# Substitutions in a minibinder against a VOC domain-containing protein

Target, a VOC domain-containing protein (possibly one domain of it): MQLNQVMVYVGNIETSVHFYQSLGLVPIVQSPEYVRFVVPGNRATFSVHLTDKVARSGTVIYFESDNLDEWVEQLKQKGILPPNAKPEMQPWLWREVHLTDPDGNLLCLYHAGENRLNPPWRIKDIVI

Starting minibinder, 92 residues: SRVIVRFNLPMSPKVARRLKKRLKKLLKEGRAKGLSDEEITALFKQAALDLMEEVIKSDDPELAKDKKNMKRFKALQKKPLPLNMQVEFEDN

Computed backbone of the complex, before any changes:
Amino acid sequence: MQLNQVMVYVGNIETSVHFYQSLGLVPIVQSPEYVRFVVPGNRATFSVHLTDKVARSGTVIYFESDNLDEWVEQLKQKGILPPNAKPEMQPWLWREVHLTDPDGNLLCLYHAGENRLNPPWRIKDIVI
Amino acid sequence: SRVIVRFNLPMSPKVARRLKKRLKKLLKEGRAKGLSDEEITALFKQAALDLMEEVIKSDDPELAKDKKNMKRFKALQKKPLPLNMQVEFEDN
Repeated sequence: MQLNQVMVYVGNIETSVHFYQSLGLVPIVQSPEYVRFVVPGNRATFSVHLTDKVARSGTVIYFESDNLDEWVEQLKQKGILPPNAKPEMQPWLWREVHLTDPDGNLLCLYHAGENRLNPPWRIKDIVI
Repeated sequence: SRVIVRFNLPMSPKVARRLKKRLKKLLKEGRAKGLSDEEITALFKQAALDLMEEVIKSDDPELAKDKKNMKRFKALQKKPLPLNMQVEFEDN
């Protein structure tokens, strides 16, 4: 199996499309109540669904970039991130920038490289 | 018999080989004394914690990466200490 599609609820489709396009996502399915995006060259998809009431969620959606510093600077120029935003190294060895979309959905822009799948504390087996 | 030890303590192949030697000795001695699987598992957990503390206290430059990772491991969980170890004893 693959985990390769995430959907969030939004209060305004047009506002959300503008926001996620500014992040670099491209619409591939679009209707008045639903838009599905892809990042070019990716196999995963992301979608927004119109609702009349956005509920709070503790779920955080992560977007990885190998060019995180450049991406963050571009987003600062676009006003998506505040001028003082910068990637911060976390104790779990991921560099992260946290933000919200227009409806308060929690997002994280990050770079982990090898440490996404193979952190030092990855579970391992010894046979004796 | 085959024993599989699954755990989350960060270690290089060099340190993992040291742990494996200690666990083999503890298994042999524990079975000779008639210890239960639970008692042997407790000895395995303590041996891993002891080795971690030895590495953290070491000034050996070949262990510098292990020392850094083990210090980070201790810091990730405020309470309790986050060692997770499962032991599977397979009989013939």

The site comprised the target's terminal strand, Lys124 to Ile128, the preceding loop from Pro120 to Ile123, and a nonpolar patch of Pro91, Trp92 and Leu93. In the starting design, the binder's first strand paired with the terminal strand through backbone hydrogen bonds. Binder helices 1 and 2 met target Ile128, while helix 3 lay across the patch and target Pro120 and Trp121.

All structures and effects on binding were computed with a model, not measured. Each variant was made from the best design so far and compared with it.

## F7E/L76V

F7E/L76V ranked lower than the starting design. Binder Phe7, in strand 1, had rested against target Lys124 and Ile126, and Leu76, in helix 3, against target Pro91, Trp92 and Trp121. The variant could not be placed reliably on the target. Both substitutions removed nonpolar surface, so either could have been responsible.

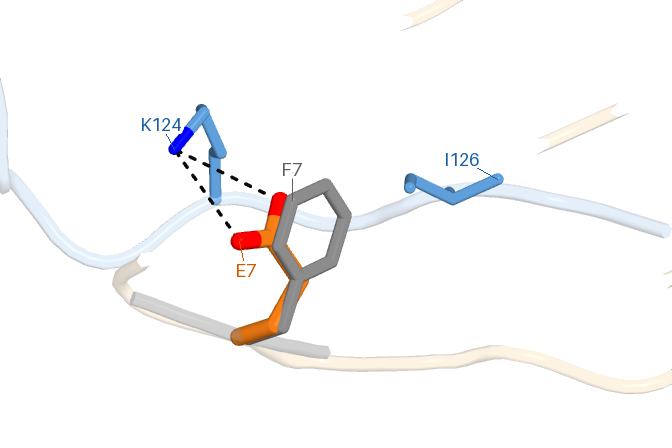
F7E beside target Lys124 and Ile126, with the old side chain in gray, the new one in orange and target residues in blue. The close-ups each come from a single predicted structure, whose polar contacts are dashed; the text follows the consensus of the predictions, so the two can differ.

## N69R

N69R was computed to be unfavorable. Asn69, in binder helix 3, had touched target Pro120, and with arginine the predicted complex became uncertain. A long, charged side chain may fit poorly against a proline ring, which offers it no complementary charge.

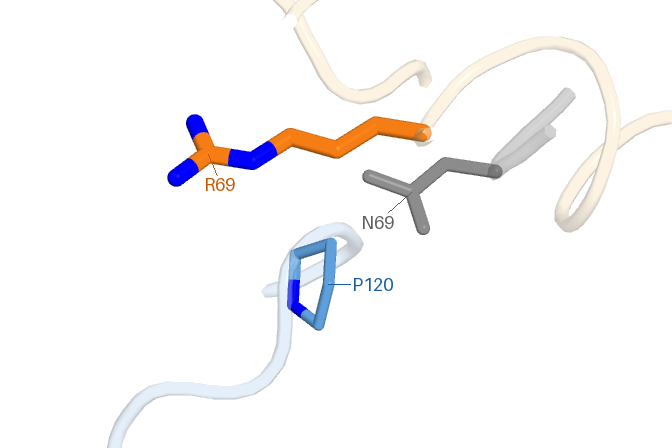
N69R next to target Pro120.

## F7N

F7N ranked higher and was carried forward. Binder Asn7 kept the backbone hydrogen bond to target Lys124 but gave up the ring's packing against Lys124 and Ile126. Binder Pro10 also lost contact with target Trp121. Strand pairing evidently did not need an aromatic residue here, although the contacts do not explain the gain.

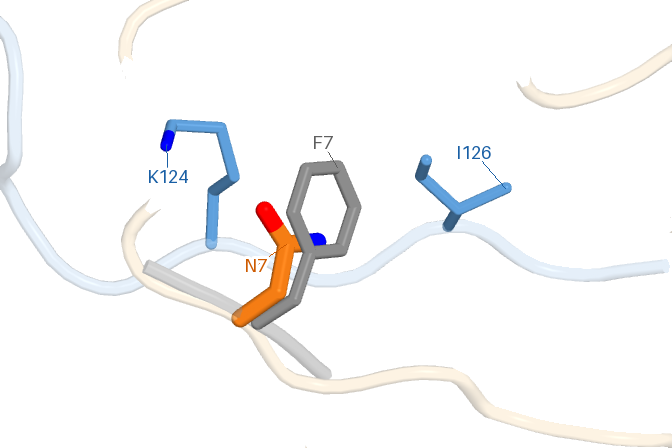
F7N with target Lys124 and Ile126.

## L27P/R72F

With L27P/R72F, the design ranked far worse. Leu27 in binder helix 1 had contacted target Ile128, and Arg72 in helix 3 had contacted target Leu93. No dependable arrangement emerged for the variant. Proline lacks the backbone NH that a helix uses and may have distorted helix 1, but its effect was not separated from that of Phe72.

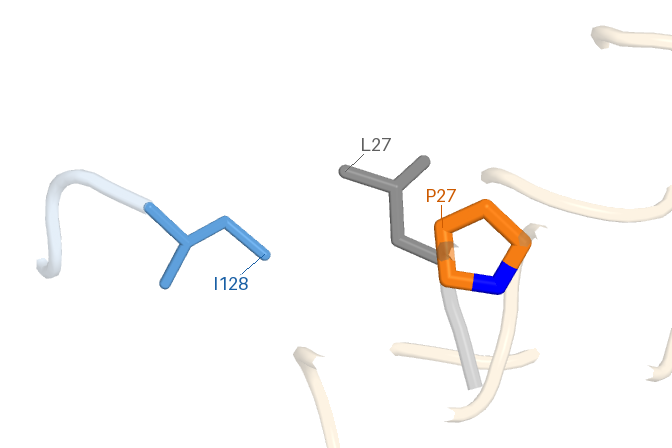
L27P near target Ile128, with the variant laid onto the earlier design's pose.

## L26A/R72A/P80Y

L26A/R72A/P80Y was computed to be favorable and became the best design so far. Binder Ala72 touched target Trp121 in this model, where arginine had touched Leu93. In the loop after helix 3, Tyr80 reached target Trp92, whereas proline had made no lasting contact. Binder Met11 also gained target Ile126, while position 26 in helix 1 stayed off the interface. Aromatic packing against tryptophan is a plausible contributor, though the three substitutions were tested together.

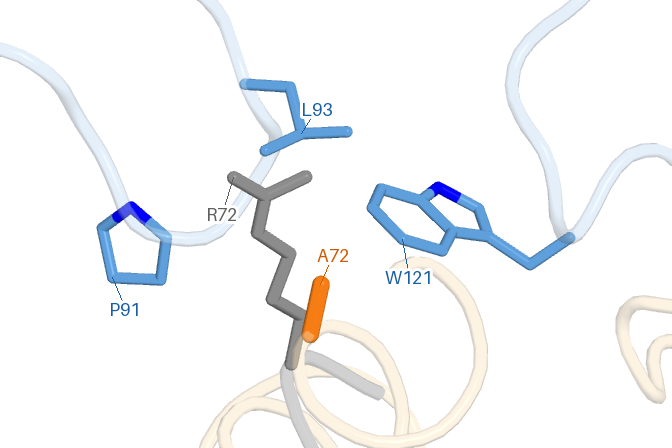
R72A among target Pro91, Leu93 and Trp121.

## F73I/Y80S

The F73I/Y80S variant ranked lower. Ile73 in binder helix 3 still met target Trp121, as phenylalanine had, but Ser80 lost target Trp92. Binder Leu76 also lost target Trp121, and binder Met11 lost target Ile126. New hydrogen bonds from binder Asn7 to target Lys124, and a contact from binder Leu23 to target Ile126, apparently did not make up for thinner coverage of the tryptophans.

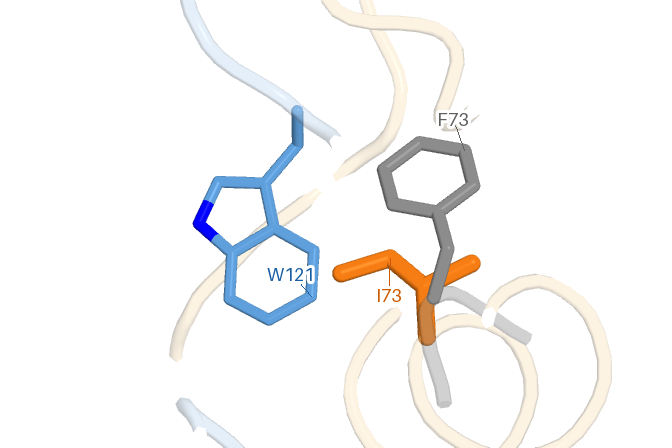
F73I against target Trp121.

## D37E

D37E left the ranking about the same and was not kept. Neither acidic residue at this position in binder helix 2 made persistent contact with the target, consistent with a neutral result. A contact appeared between binder Leu27 and target Ile128 without evident benefit.

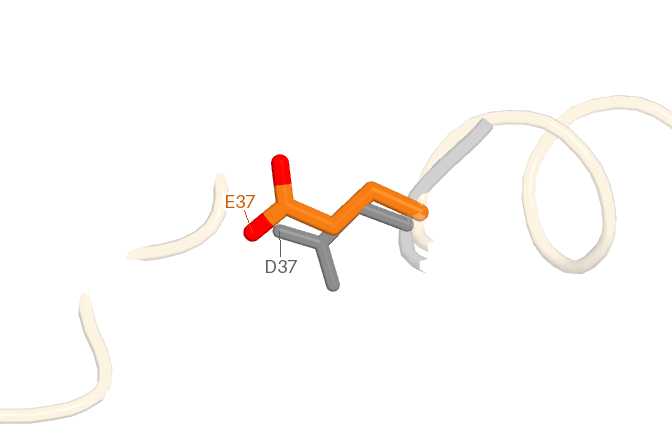
D37E, with no target residue close enough to be drawn.

## R6Y/P10I/L76I

R6Y/P10I/L76I was computed to be strongly unfavorable. Arg6 in binder strand 1 had lain against target Ile123 and formed a salt bridge with Asp125. The binder's loop residue Pro10 had sat by target Pro120 and Trp121, and Leu76 by target Pro91 and both tryptophans. The variant's placement was uncertain. Tyrosine cannot form the salt bridge, but a loosened loop or a β-branched residue in helix 3 could also have mattered.

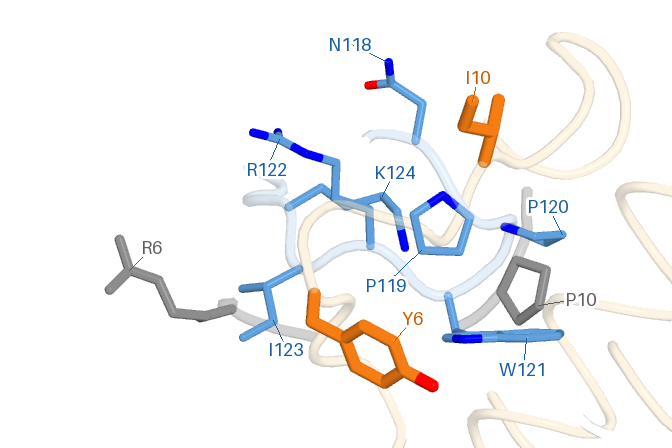
P10I and R6Y along target Asn118 to Lys124, with the variant laid onto the earlier design's pose.

## I4F/K20F

I4F/K20F ranked far lower. Lys20 in binder helix 1 had spanned target Ile126 and Ile128 while hydrogen bonding to the backbone of Val127. Phe20 retained only Ile128. In strand 1, binder position 4 moved from target Asp125 to Val127. The whole binder shifted, with its Asn8 losing target Trp121 and its Lys24 losing target Ile128. Lysine's nonpolar stem and polar tip may suit this strand better than a rigid ring, though Phe4 could share the blame.

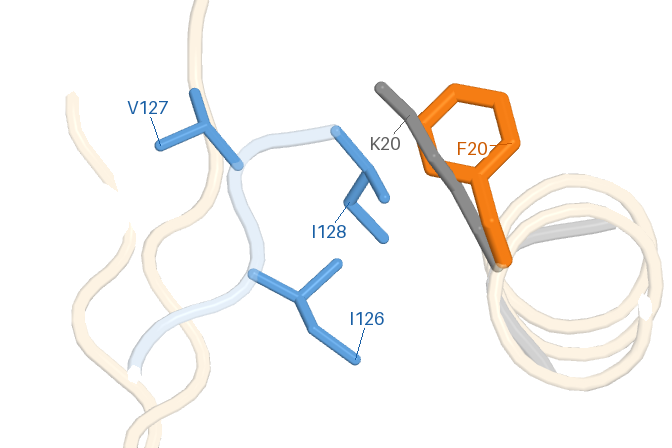
K20F beside target Ile126, Val127 and Ile128.

## V5R/R6S

Introducing V5R/R6S made the design rank far worse. Binder Val5 had paired through its backbone with target Ile126, and binder Arg6 had engaged target Ile123 and Asp125. The model found no convincing complex. Losing a strand-favoring valine, the salt bridge or both may have undermined the pairing, and an arginine one position earlier did not compensate.

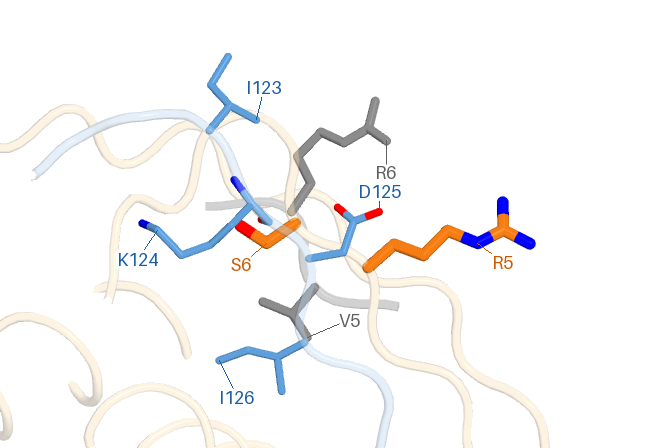
R6S and V5R along target Ile123 to Ile126, with the variant laid onto the earlier design's pose.

## M52Q/L76M

M52Q/L76M ranked better, and both substitutions were retained. Like leucine, binder Met76 contacted target Pro91, Trp92 and Trp121, and binder Tyr80 now reached Pro91 too. Flexible, unbranched methionine may settle more easily among these rings. Position 52 in binder helix 2 had no regular target contact before or after, but an indirect contribution cannot be excluded.

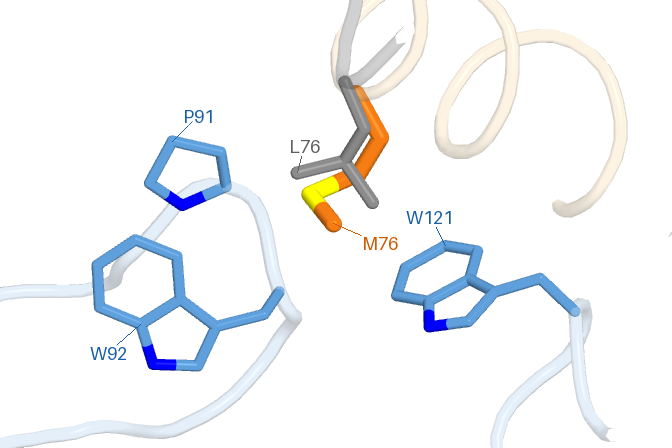
L76M among target Pro91, Trp92 and Trp121.

## L23E/L81M

The L23E/L81M pair was computed to be highly unfavorable. Leu23 in binder helix 1 had only grazed target Ile128, while the binder's loop residue Leu81 had rested on target Trp121. The new contacts could not be assigned with confidence. A carboxylate near nonpolar Ile128 might be costly, or might disturb the binder's own fold, but the milder change at position 81 was not tested separately.

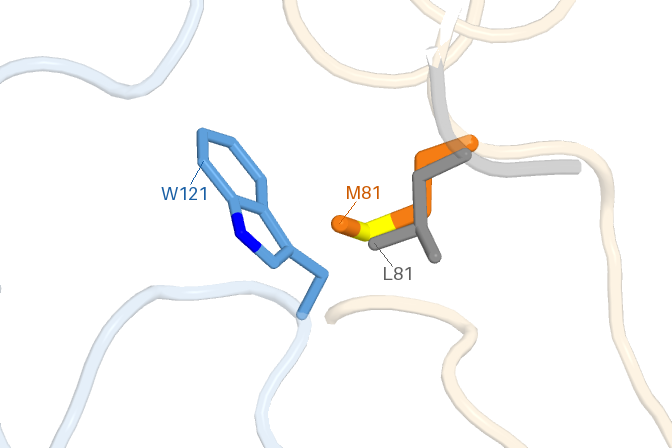
L81M next to target Trp121.

## N7L/A72R

N7L/A72R ranked worse. Binder Leu7 kept the backbone bond to target Lys124 and added packing with Ile126. Binder Arg72 touched target Leu93, as Ala72 did in the best design so far. Target Trp121 gained binder Pro10 but lost Asn8, and binder Met11 lost target Lys124. Both substitutions moved back toward the starting chemistry, and the added nonpolar contact at position 7 did not bring a net gain.

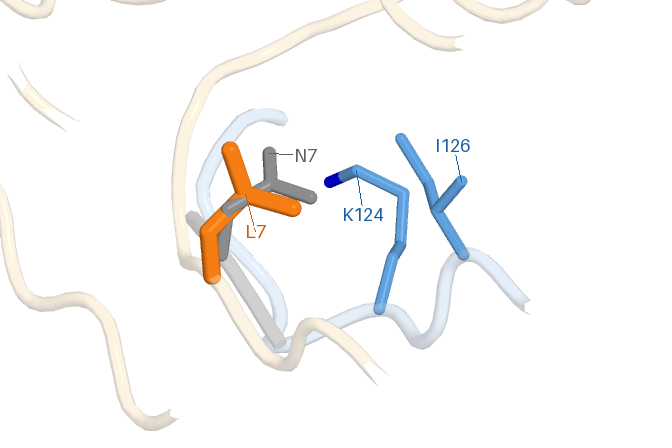
N7L with target Lys124 and Ile126.

## A72G/L81S

The design carrying A72G/L81S ranked far lower. Binder Gly72 lost alanine's contact with target Leu93 and only brushed Pro91, while binder Ser81 lost leucine's contact with target Trp121. Binder Met76 and Tyr80 both lost target Pro91, and binder Pro10 replaced Asn8 against target Trp121. The smaller residues probably left this nonpolar surface poorly covered, and glycine may also have loosened helix 3.

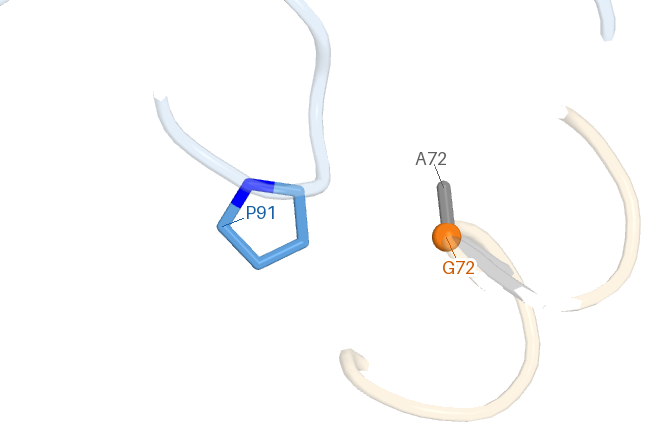
A72G near target Pro91, with the old binder laid onto the new pose.

## E62D/A75E

E62D/A75E was computed to be favorable and was carried forward. Binder position 62, in a loop, had no sustained target contact as either acid. Glu75 in helix 3 made marginal contact with target Pro91, which alanine had not. So small a change in contacts does not account for the improvement.

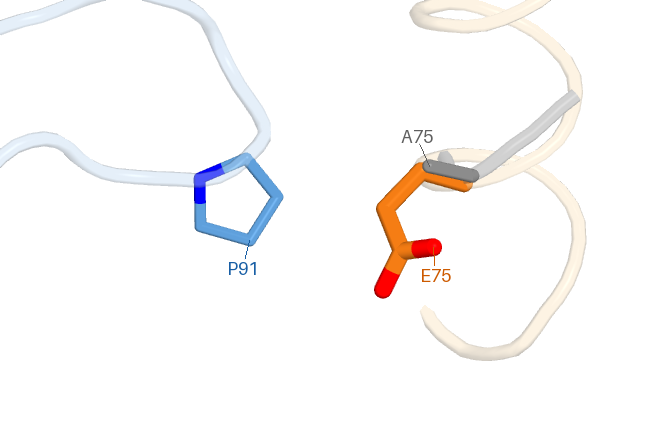
A75E near target Pro91.

## N7F/I56V/M76F

N7F/I56V/M76F ranked far worse. Binder Asn7 had paired with target Lys124, Met76 had sat among target Pro91, Trp92 and Trp121, and Ile56 in helix 2 had been off the interface. The variant gave no trustworthy binding geometry. It reversed the favorable F7N substitution and put a rigid ring at position 76, and either may have contributed, as might an internal effect of Val56.

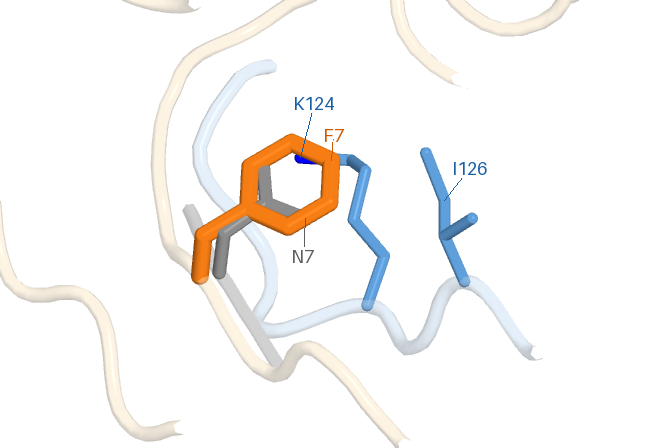
N7F with target Lys124 and Ile126.

## N69E/M76F

N69E/M76F was computed to be strongly unfavorable. Both helix 3 positions kept their target partners: Pro120 for Glu69, and Pro91, Trp92 and Trp121 for Phe76. Binder Leu81, however, lost target Trp121. The phenyl ring may have crowded it out, or a charge may be unwelcome at position 69, as N69R also suggested.

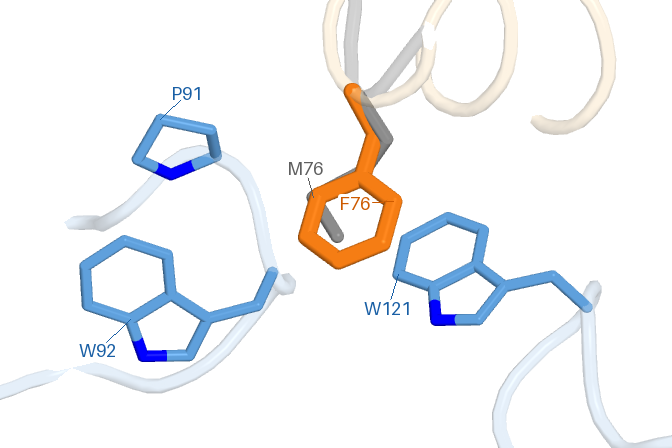
M76F among target Pro91, Trp92 and Trp121.

## N8L

On its own, N8L ranked far lower. Binder Asn8, in the loop just after strand 1, had lain against target Trp121, and with leucine the binder could no longer be positioned reliably. Asparagine tolerates backbone angles that leucine disfavors, so the loop's shape may have mattered more here than added hydrophobicity.

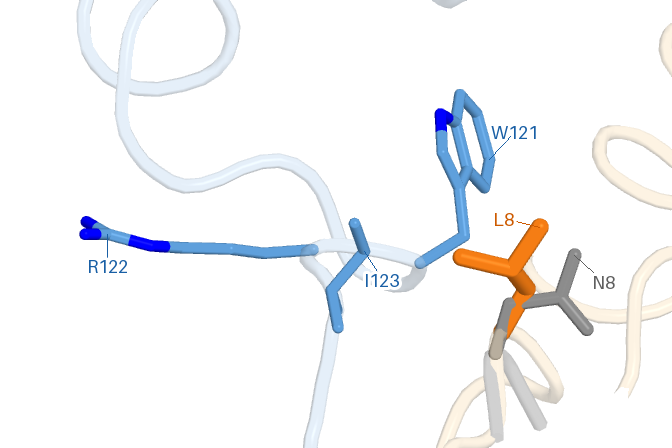
N8L beside target Trp121, Arg122 and Ile123.

## F7N/L26A/M52Q/E62D/R72A/A75E/L76M/P80Y

The best design overall was the variant that added E62D/A75E to F7N, L26A/R72A/P80Y and M52Q/L76M. It ranked far higher than the start, and its interface was predicted with confidence.

Final sequence: SRVIVRNNLPMSPKVARRLKKRLKKALKEGRAKGLSDEEITALFKQAALDLQEEVIKSDDPDLAKDKKNMKAFKEMQKKYLPLNMQVEFEDN

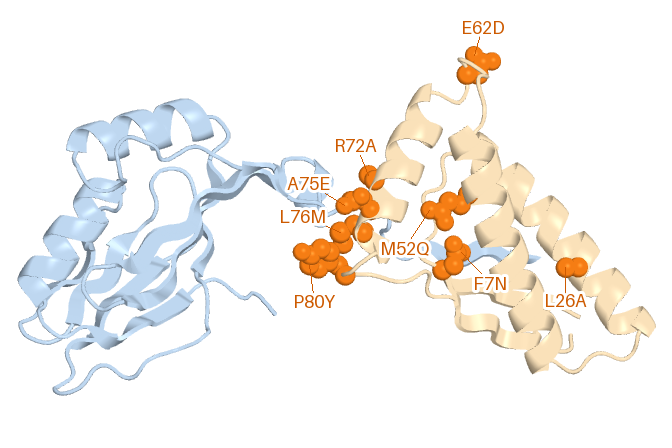
The whole final complex, with the target in pale blue, the binder in pale orange and side chains that differ from the start as orange spheres.

## What the predictions favor against this target

The predictions favored a binder strand paired with the target's terminal strand, with binder Val3, Val5 and Asn7 making backbone hydrogen bonds to target Ile128, Ile126 and Lys124, respectively. Position 7 did better as a small polar asparagine than as phenylalanine, and binder Arg6 supplied a positive charge opposite target Asp125. Target Ile126 and Ile128 were covered by the binder's nonpolar Met11, Leu19, Leu23, Leu27 and Phe44, along with Lys20 and Lys24. Lys20 also donated a hydrogen bond to the target backbone.

Over target Pro91, Trp92, Leu93, Pro120 and Trp121, the favored binder surface was largely nonpolar and closely fitted: small Ala72, aromatic Phe73 and Tyr80, flexible Met76 and aliphatic Leu81. Binder Asn8, Pro10 and Asn69 provided uncharged contacts with the target loop.

The clearest substitutions to avoid, each tested alone, were leucine at binder position 8 and arginine at 69. Evidence from combined substitutions was less specific. It argued against removing Arg6 or Lys20, placing glutamate at 23 or proline at 27, using β-branched or aromatic residues at 76, and trimming 72 to glycine or 80 and 81 to serine.